Designing a minibinder against a Salisediminibacterium zinc-binding domain-containing protein

Target sequence: MGSGMSLHCRVCGYHRMVMSGIGMSHYSFENCLESCVPAVRKKIRKIVKHKVHDYTFEFRCYSCQSCGEIMDKPYLYIQYDDDQTYETRFRCTKCRSRRLLPIEEEVLSALPCPSCKEITLTEVGMMLWD

Starting binder sequence: NPELKAIYFIIMMIVYEVGRKSDSPEGRAEIRELIRIYKELKEKETNPIIRSYLEQAIETLKEYLE

Here is the predicted structure of the unmutated complex.
Amino acid sequence: MGSGMSLHCRVCGYHRMVMSGIGMSHYSFENCLESCVPAVRKKIRKIVKHKVHDYTFEFRCYSCQSCGEIMDKPYLYIQYDDDQTYETRFRCTKCRSRRLLPIEEEVLSALPCPSCKEITLTEVGMMLWD
Amino acid sequence: NPELKAIYFIIMMIVYEVGRKSDSPEGRAEIRELIRIYKELKEKETNPIIRSYLEQAIETLKEYLE
């Protein structure tokens, strides 16, 4: 089951929805792969020629350590062969920095507003999704 | 507000459904068309929250084209 959280800055009006978790379609590895961007899919297609033992997929929330933007990304972790692993890495949706810190959904509103940098974010809604 | 949450869900559901096709030239053309449509909708939209949803959608669609 997945969730979505709506964040709002009462000072400058910044608003962003972020999603976390998995839906029912994500019990299929192929569907998880289809959620990923093409560059990631290309890398993973080379990995699946090996023996895939297990994988974990979820949308995760991140904070950009360079510009402060808050976002979600489709995180995929794969274990293959005896001791090989692969995990997706992302760039900030706004400034393209690789310095993304995973953040628990429950503490997102404690982060500075990405726009005005004040500690003014509030959680203004939640949703569940499949 | 449940109506705003439903609007976000519909917008992003379409984004992910079209993004699944990003490996093919036809799918990439659909992604570019959806970006154009969402930009037009954003320009007409007066609700700042819905505008932010459309901007999030455009960001995600552009990542599929990278």

Every structure described here, and every gain, loss or lack of change in binding, was computed rather than measured.

Trial 1. Y to W at position 8, Y to D at 16 and E to K at 59 gave a variant predicted to bind far less strongly than the starting design, which remained the working design. In the binder's first helix, Y8 had rested against target M17 and M19, and Y16 against target F59. Binder E59, in the third helix, had formed a salt bridge with target R16. The variant could not be placed reliably, but burying aspartate or facing arginine with lysine could each have been costly.

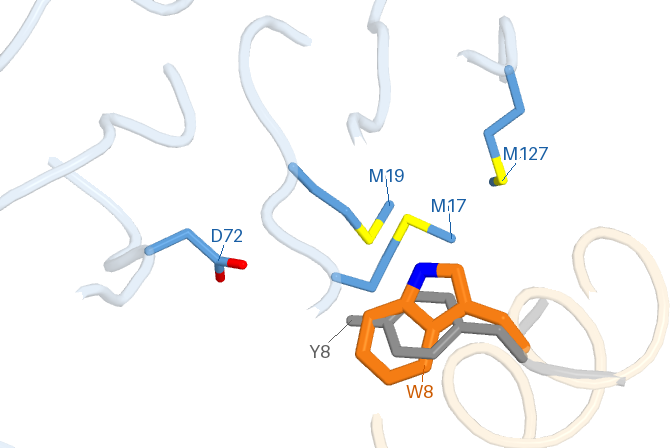
Y to W at position 8, overlaid on the earlier pose near target M17, M19 and M127, with the old side chain gray, the new one orange and target residues blue. Each close-up shows one of several predicted models, with close polar atoms joined by dashes; the description keeps to bonds found in a majority of the models.

Trial 2. With D to E at position 23 and E to Q at 63, predicted binding strength seemed far lower than for the working design. Binder D23, in a loop, had formed salt bridges with target R41 and R45. E63, in the third helix, had paired with target K73 and hydrogen-bonded to target T93. No dependable arrangement emerged. Glutamate keeps the charge of aspartate but reaches farther, while glutamine is neutral, so either ionic pairing may have weakened.

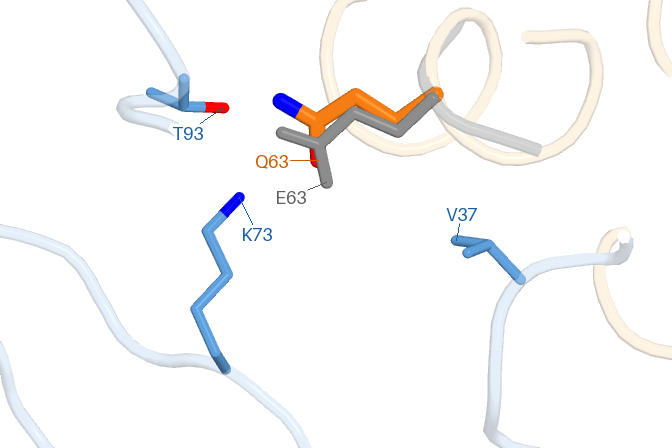
E to Q at position 63, overlaid on the earlier pose near target V37, K73 and T93.

Trial 3. For G to A at position 19, I to L at 49 and Y to I at 53, predicted binding held about steady, and the mutations were not kept. Binder A19 only grazed target R41, as glycine had. In the third helix, L49 preserved the contact with target H15, while I53 lay against target M17 instead of H15. Binder Y64 also gained contact with target C36. This patch apparently accepted more than one set of hydrophobic side chains.

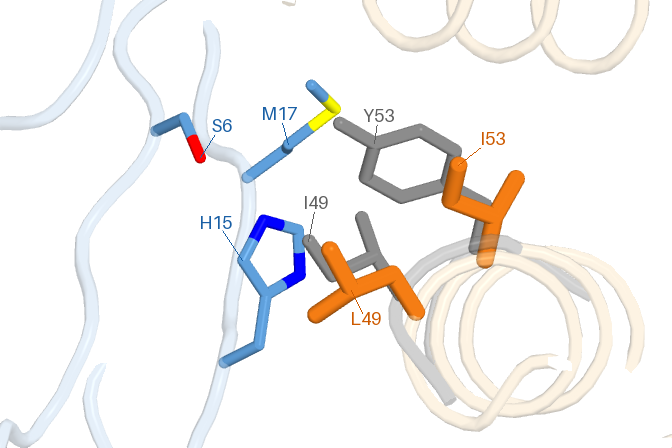
Y to I at position 53 and I to L at 49, near target S6, H15 and M17.

Trial 4. In the variant with S to Q at position 52 and E to L at 63, the predicted association was weaker than in the working design. Binder S52 had nestled against target H15 and hydrogen-bonded to its backbone and side chain. The new contacts were uncertain. Glutamine may have been too long to repeat those bonds, and leucine could offer neither charge to target K73 nor a hydrogen bond to target T93.

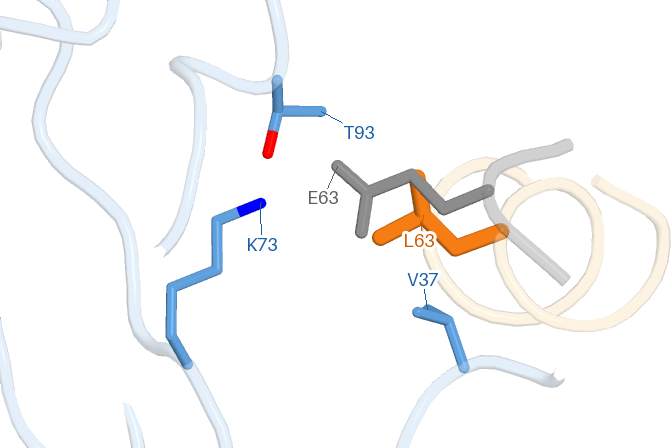
E to L at position 63, near target V37, K73 and T93.

Trial 5. Introduced together, Y to N at position 53 and E to H at 59 were a predicted setback for binding. The binder lost the ring that had leaned on target H15 and the acid that had paired with target R16, and its placement became unclear. Since isoleucine had been tolerated at 53, asparagine may have offered too little nonpolar surface, although losing the salt bridge could equally explain the result.

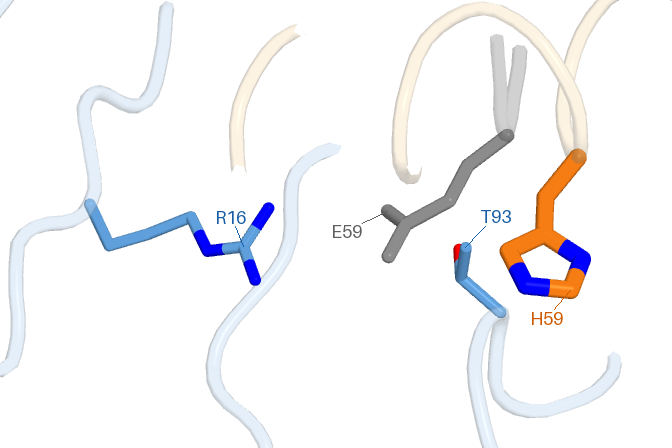
E to H at position 59, near target R16 and T93.

Trial 6. With K to M at position 5 and Y to F at 16, the predicted interaction benefited greatly, and this variant became the working design. Binder K5 had lain along target G125, M126 and M127, hydrogen-bonding to the backbone of M126. M5 gave up that bond but kept the packing and reached target M17 too. Binder F16 met target M19, where tyrosine had met target F59. Removing a charge and a hydroxyl probably suited this methionine-rich surface, though their shares of the gain could not be separated.

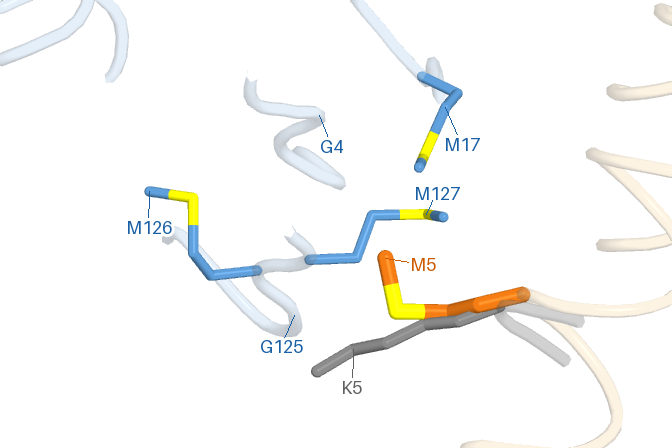
K to M at position 5, near target M17, G125, M126 and M127.

Trial 7. S to I at position 52 and Y to F at 64 produced a variant predicted to bind more strongly than the working design, and both were carried forward. Binder I52 stayed against target H15 without serine's backbone hydrogen bond. F64, at the end of the third helix, kept tyrosine's contact with target V37 and added target S35. Binder F16 also reached target S35, and binder Y53 gained a hydrogen bond to target H15. Better nonpolar packing may have outweighed the lost bond.

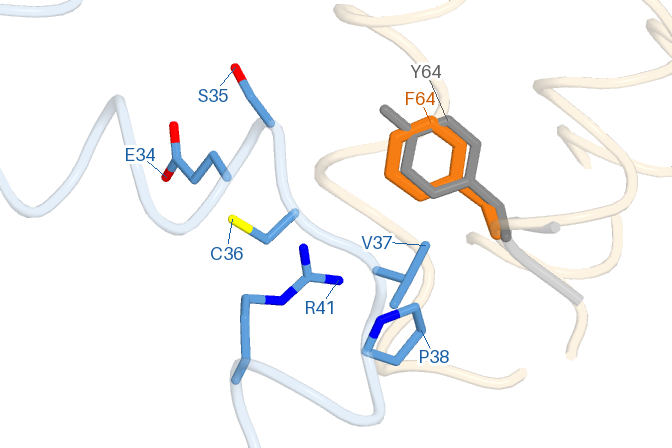
Y to F at position 64, near target S35, C36, V37 and P38.

Trial 8. After S to W at position 22, I to Y at 49 and E to Y at 59, computed binding strength seemed far below that of the working design. Binder S22 had sat against target P38 and hydrogen-bonded to target R41. I49 had touched target H15, and E59 had engaged target R16 and T93. The variant found no convincing position. The large rings may have crowded the interface, and the salt bridge to R16 was no longer possible.

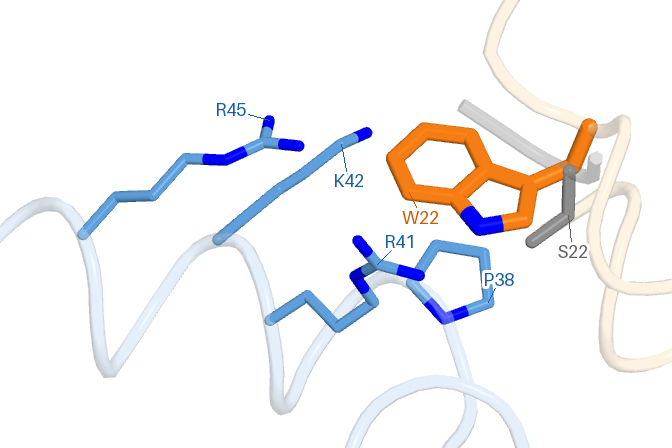
S to W at position 22, near target P38, R41, K42 and R45.

Trial 9. For F to M at position 16 and F to P at 64, predicted binding worsened sharply. Binder F16 had contacted target M19, S35 and F59, while F64 had covered target S35 and V37. The replacements' contacts could not be established. Both mutations removed a broad aromatic face, and proline, lacking a backbone NH, may also have distorted the end of the third helix.

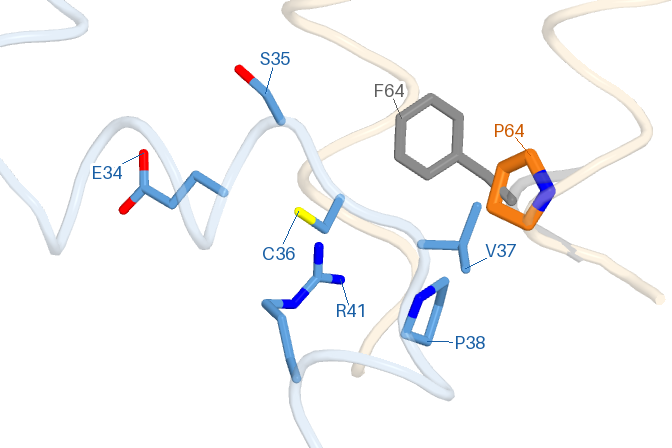
F to P at position 64, near target S35, C36, V37 and P38.

Trial 10. With S to F at position 22 and Q to Y at 56, the modelled association was much weaker than in the working design. Binder Q56, in the third helix, had lain across target R16 and M17 and hydrogen-bonded to the backbone of M17. The complex was left poorly defined. Tyrosine probably could not reproduce that bond to a target strand, and a ring at 22 may again have been too bulky beside target P38.

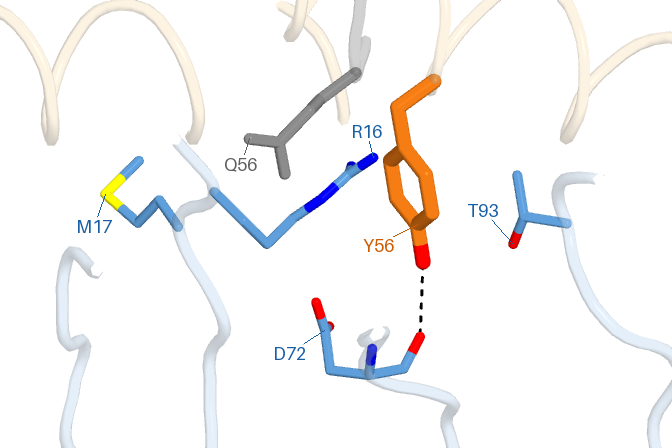
Q to Y at position 56, near target R16, M17, D72 and T93.

Trial 11. Together, M to F at position 5 and E to R at 63 were a large predicted setback for binding. Flexible binder M5 had fitted among target M17, G125, M126 and M127, where a rigid ring might fit less well. Arginine at 63 put a positive charge where glutamate had paired with target K73. Repulsion was plausible, but with no reliable model of the complex it remained an inference.

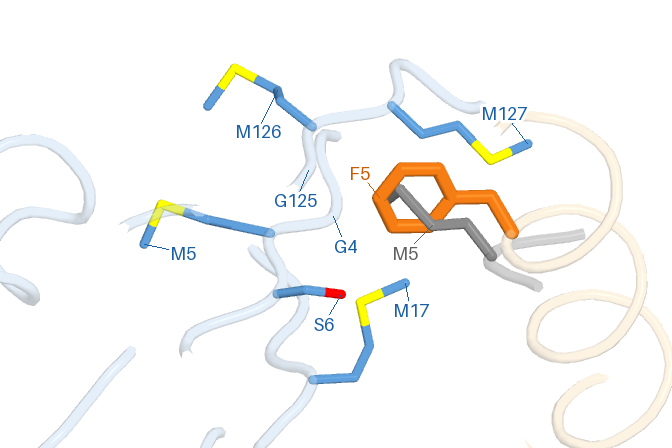
M to F at position 5, near target M17, G125, M126 and M127.

Trial 12. The predicted interaction benefited from G to A at position 19, R to K at 20 and S to A at 22, and this variant became the working design. Binder K20 still touched target E34, though without arginine's salt bridge. A22 stayed against target P38 but lost serine's hydrogen bond to target R41. Instead, the backbone of binder A19 and K20 hydrogen-bonded to R41, and binder F64 gained target C36. The end of the first helix may have seated better against R41. A19 had brought no evident gain in trial 3, so any contribution probably depended on its context.

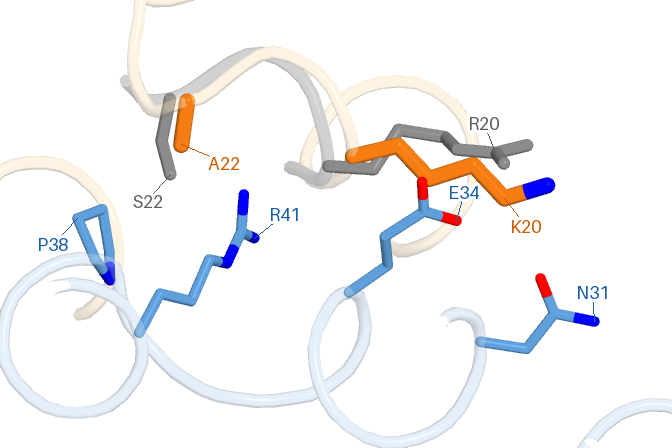
R to K at position 20 and S to A at 22, near target E34, P38 and R41.

Trial 13. The variant with E to A at position 40 and K to E at 44 was predicted to bind about as strongly as the working design, and was not adopted. Both positions lay in the binder's second helix and made no lasting contact with the target before or after, which probably explained why their charges mattered little.

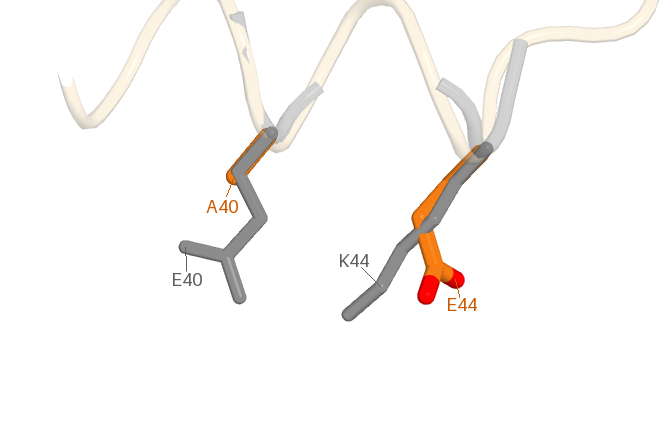
E to A at position 40 and K to E at 44, with no target residue close enough to show.

Trial 14. With R to Q at position 28 and R to E at 36, predicted binding strength seemed level with the working design, which was retained. Neither second-helix arginine had engaged the target steadily. Binder Q28 just brushed target P38, and E36 stayed clear. The binder's terminal E66 traded its salt bridge with target R96 for one with target K42 and also touched P38, an apparently even exchange.

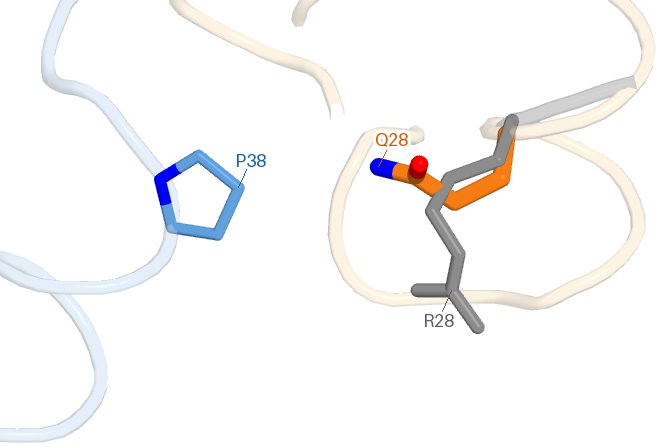
R to Q at position 28, near target P38.

Trial 15. For F to V at position 16 and A to V at 22, predicted binding worsened. Binder F16 had rested on target S35 and F59, whereas the shorter V16 made no sustained contact. V22 still touched target P38, as alanine had. The contacts pointed to the missing ring as the likelier cause, although valine at 22 was not tested alone.

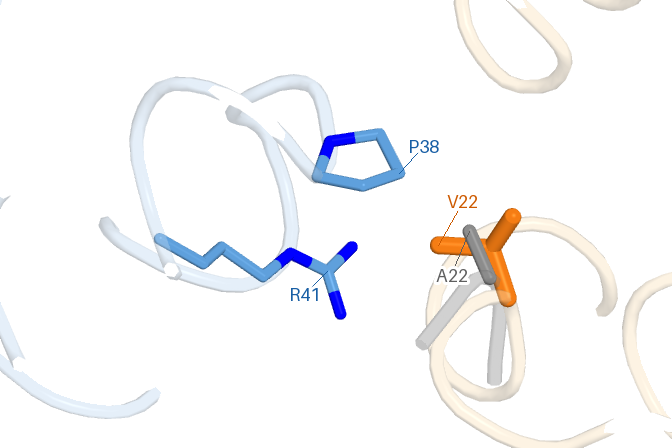
A to V at position 22, near target P38 and R41.

Trial 16. With Q to A at position 56 and E to I at 63, the predicted association was far weaker than in the working design, and the binder's position became uncertain. Alanine could not supply glutamine's hydrogen bond to the backbone of target M17, and isoleucine could not replace glutamate's polar links to target K73 and T93. Nonpolar substitutions apparently helped only in certain places.

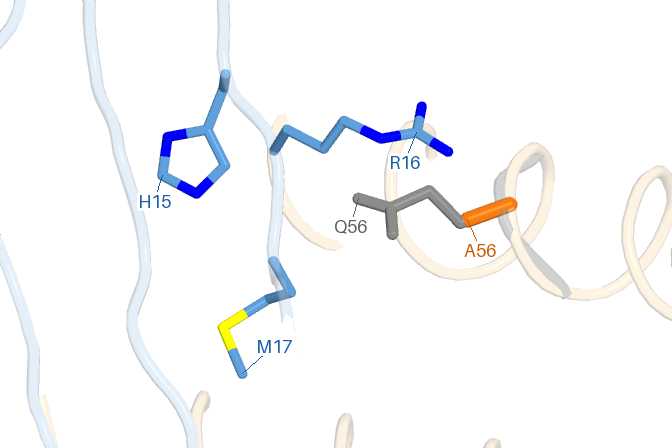
Q to A at position 56, overlaid on the earlier pose near target H15, R16 and M17.

The best design overall came from trial 12 and was predicted to bind far better than the start. It carried M5 and F16 from trial 6, I52 and F64 from trial 7, and A19, K20 and A22 from trial 12.

Final binder sequence: NPELMAIYFIIMMIVFEVAKKADSPEGRAEIRELIRIYKELKEKETNPIIRIYLEQAIETLKEFLE

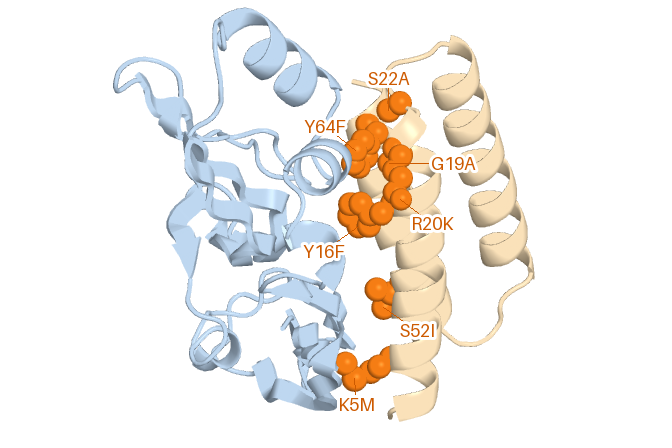
The whole final complex, with the target pale blue, the binder pale orange and side chains that differ from the start as orange spheres.

Because mutations always came in groups, the preferences at single positions were inferences. The predictions favored a hydrophobic first helix, with binder M5, Y8 and F9 covering the patch formed by target M17, M19, M127 and W129. They favored phenylalanine at binder 16, against target S35 and F59, and at 64, along target S35 to P38. Around target H15 and M17, they accepted isoleucine or leucine at binder 49, isoleucine at 52, and tyrosine or isoleucine at 53.

The predictions also favored keeping the polar partners: binder Q56 for the backbone of target M17, and the acids D23 for target R41 and R45, E59 for target R16, and E63 for target K73 and T93. Near target P38 and R41, they preferred binder A19 and K20 with a small residue at 22. Changes tried in the second helix made little difference. They disfavored combinations that placed large rings at binder 5, 22 or 49, removed the ring at 16, put proline at 64, or replaced Q56, E59 or E63.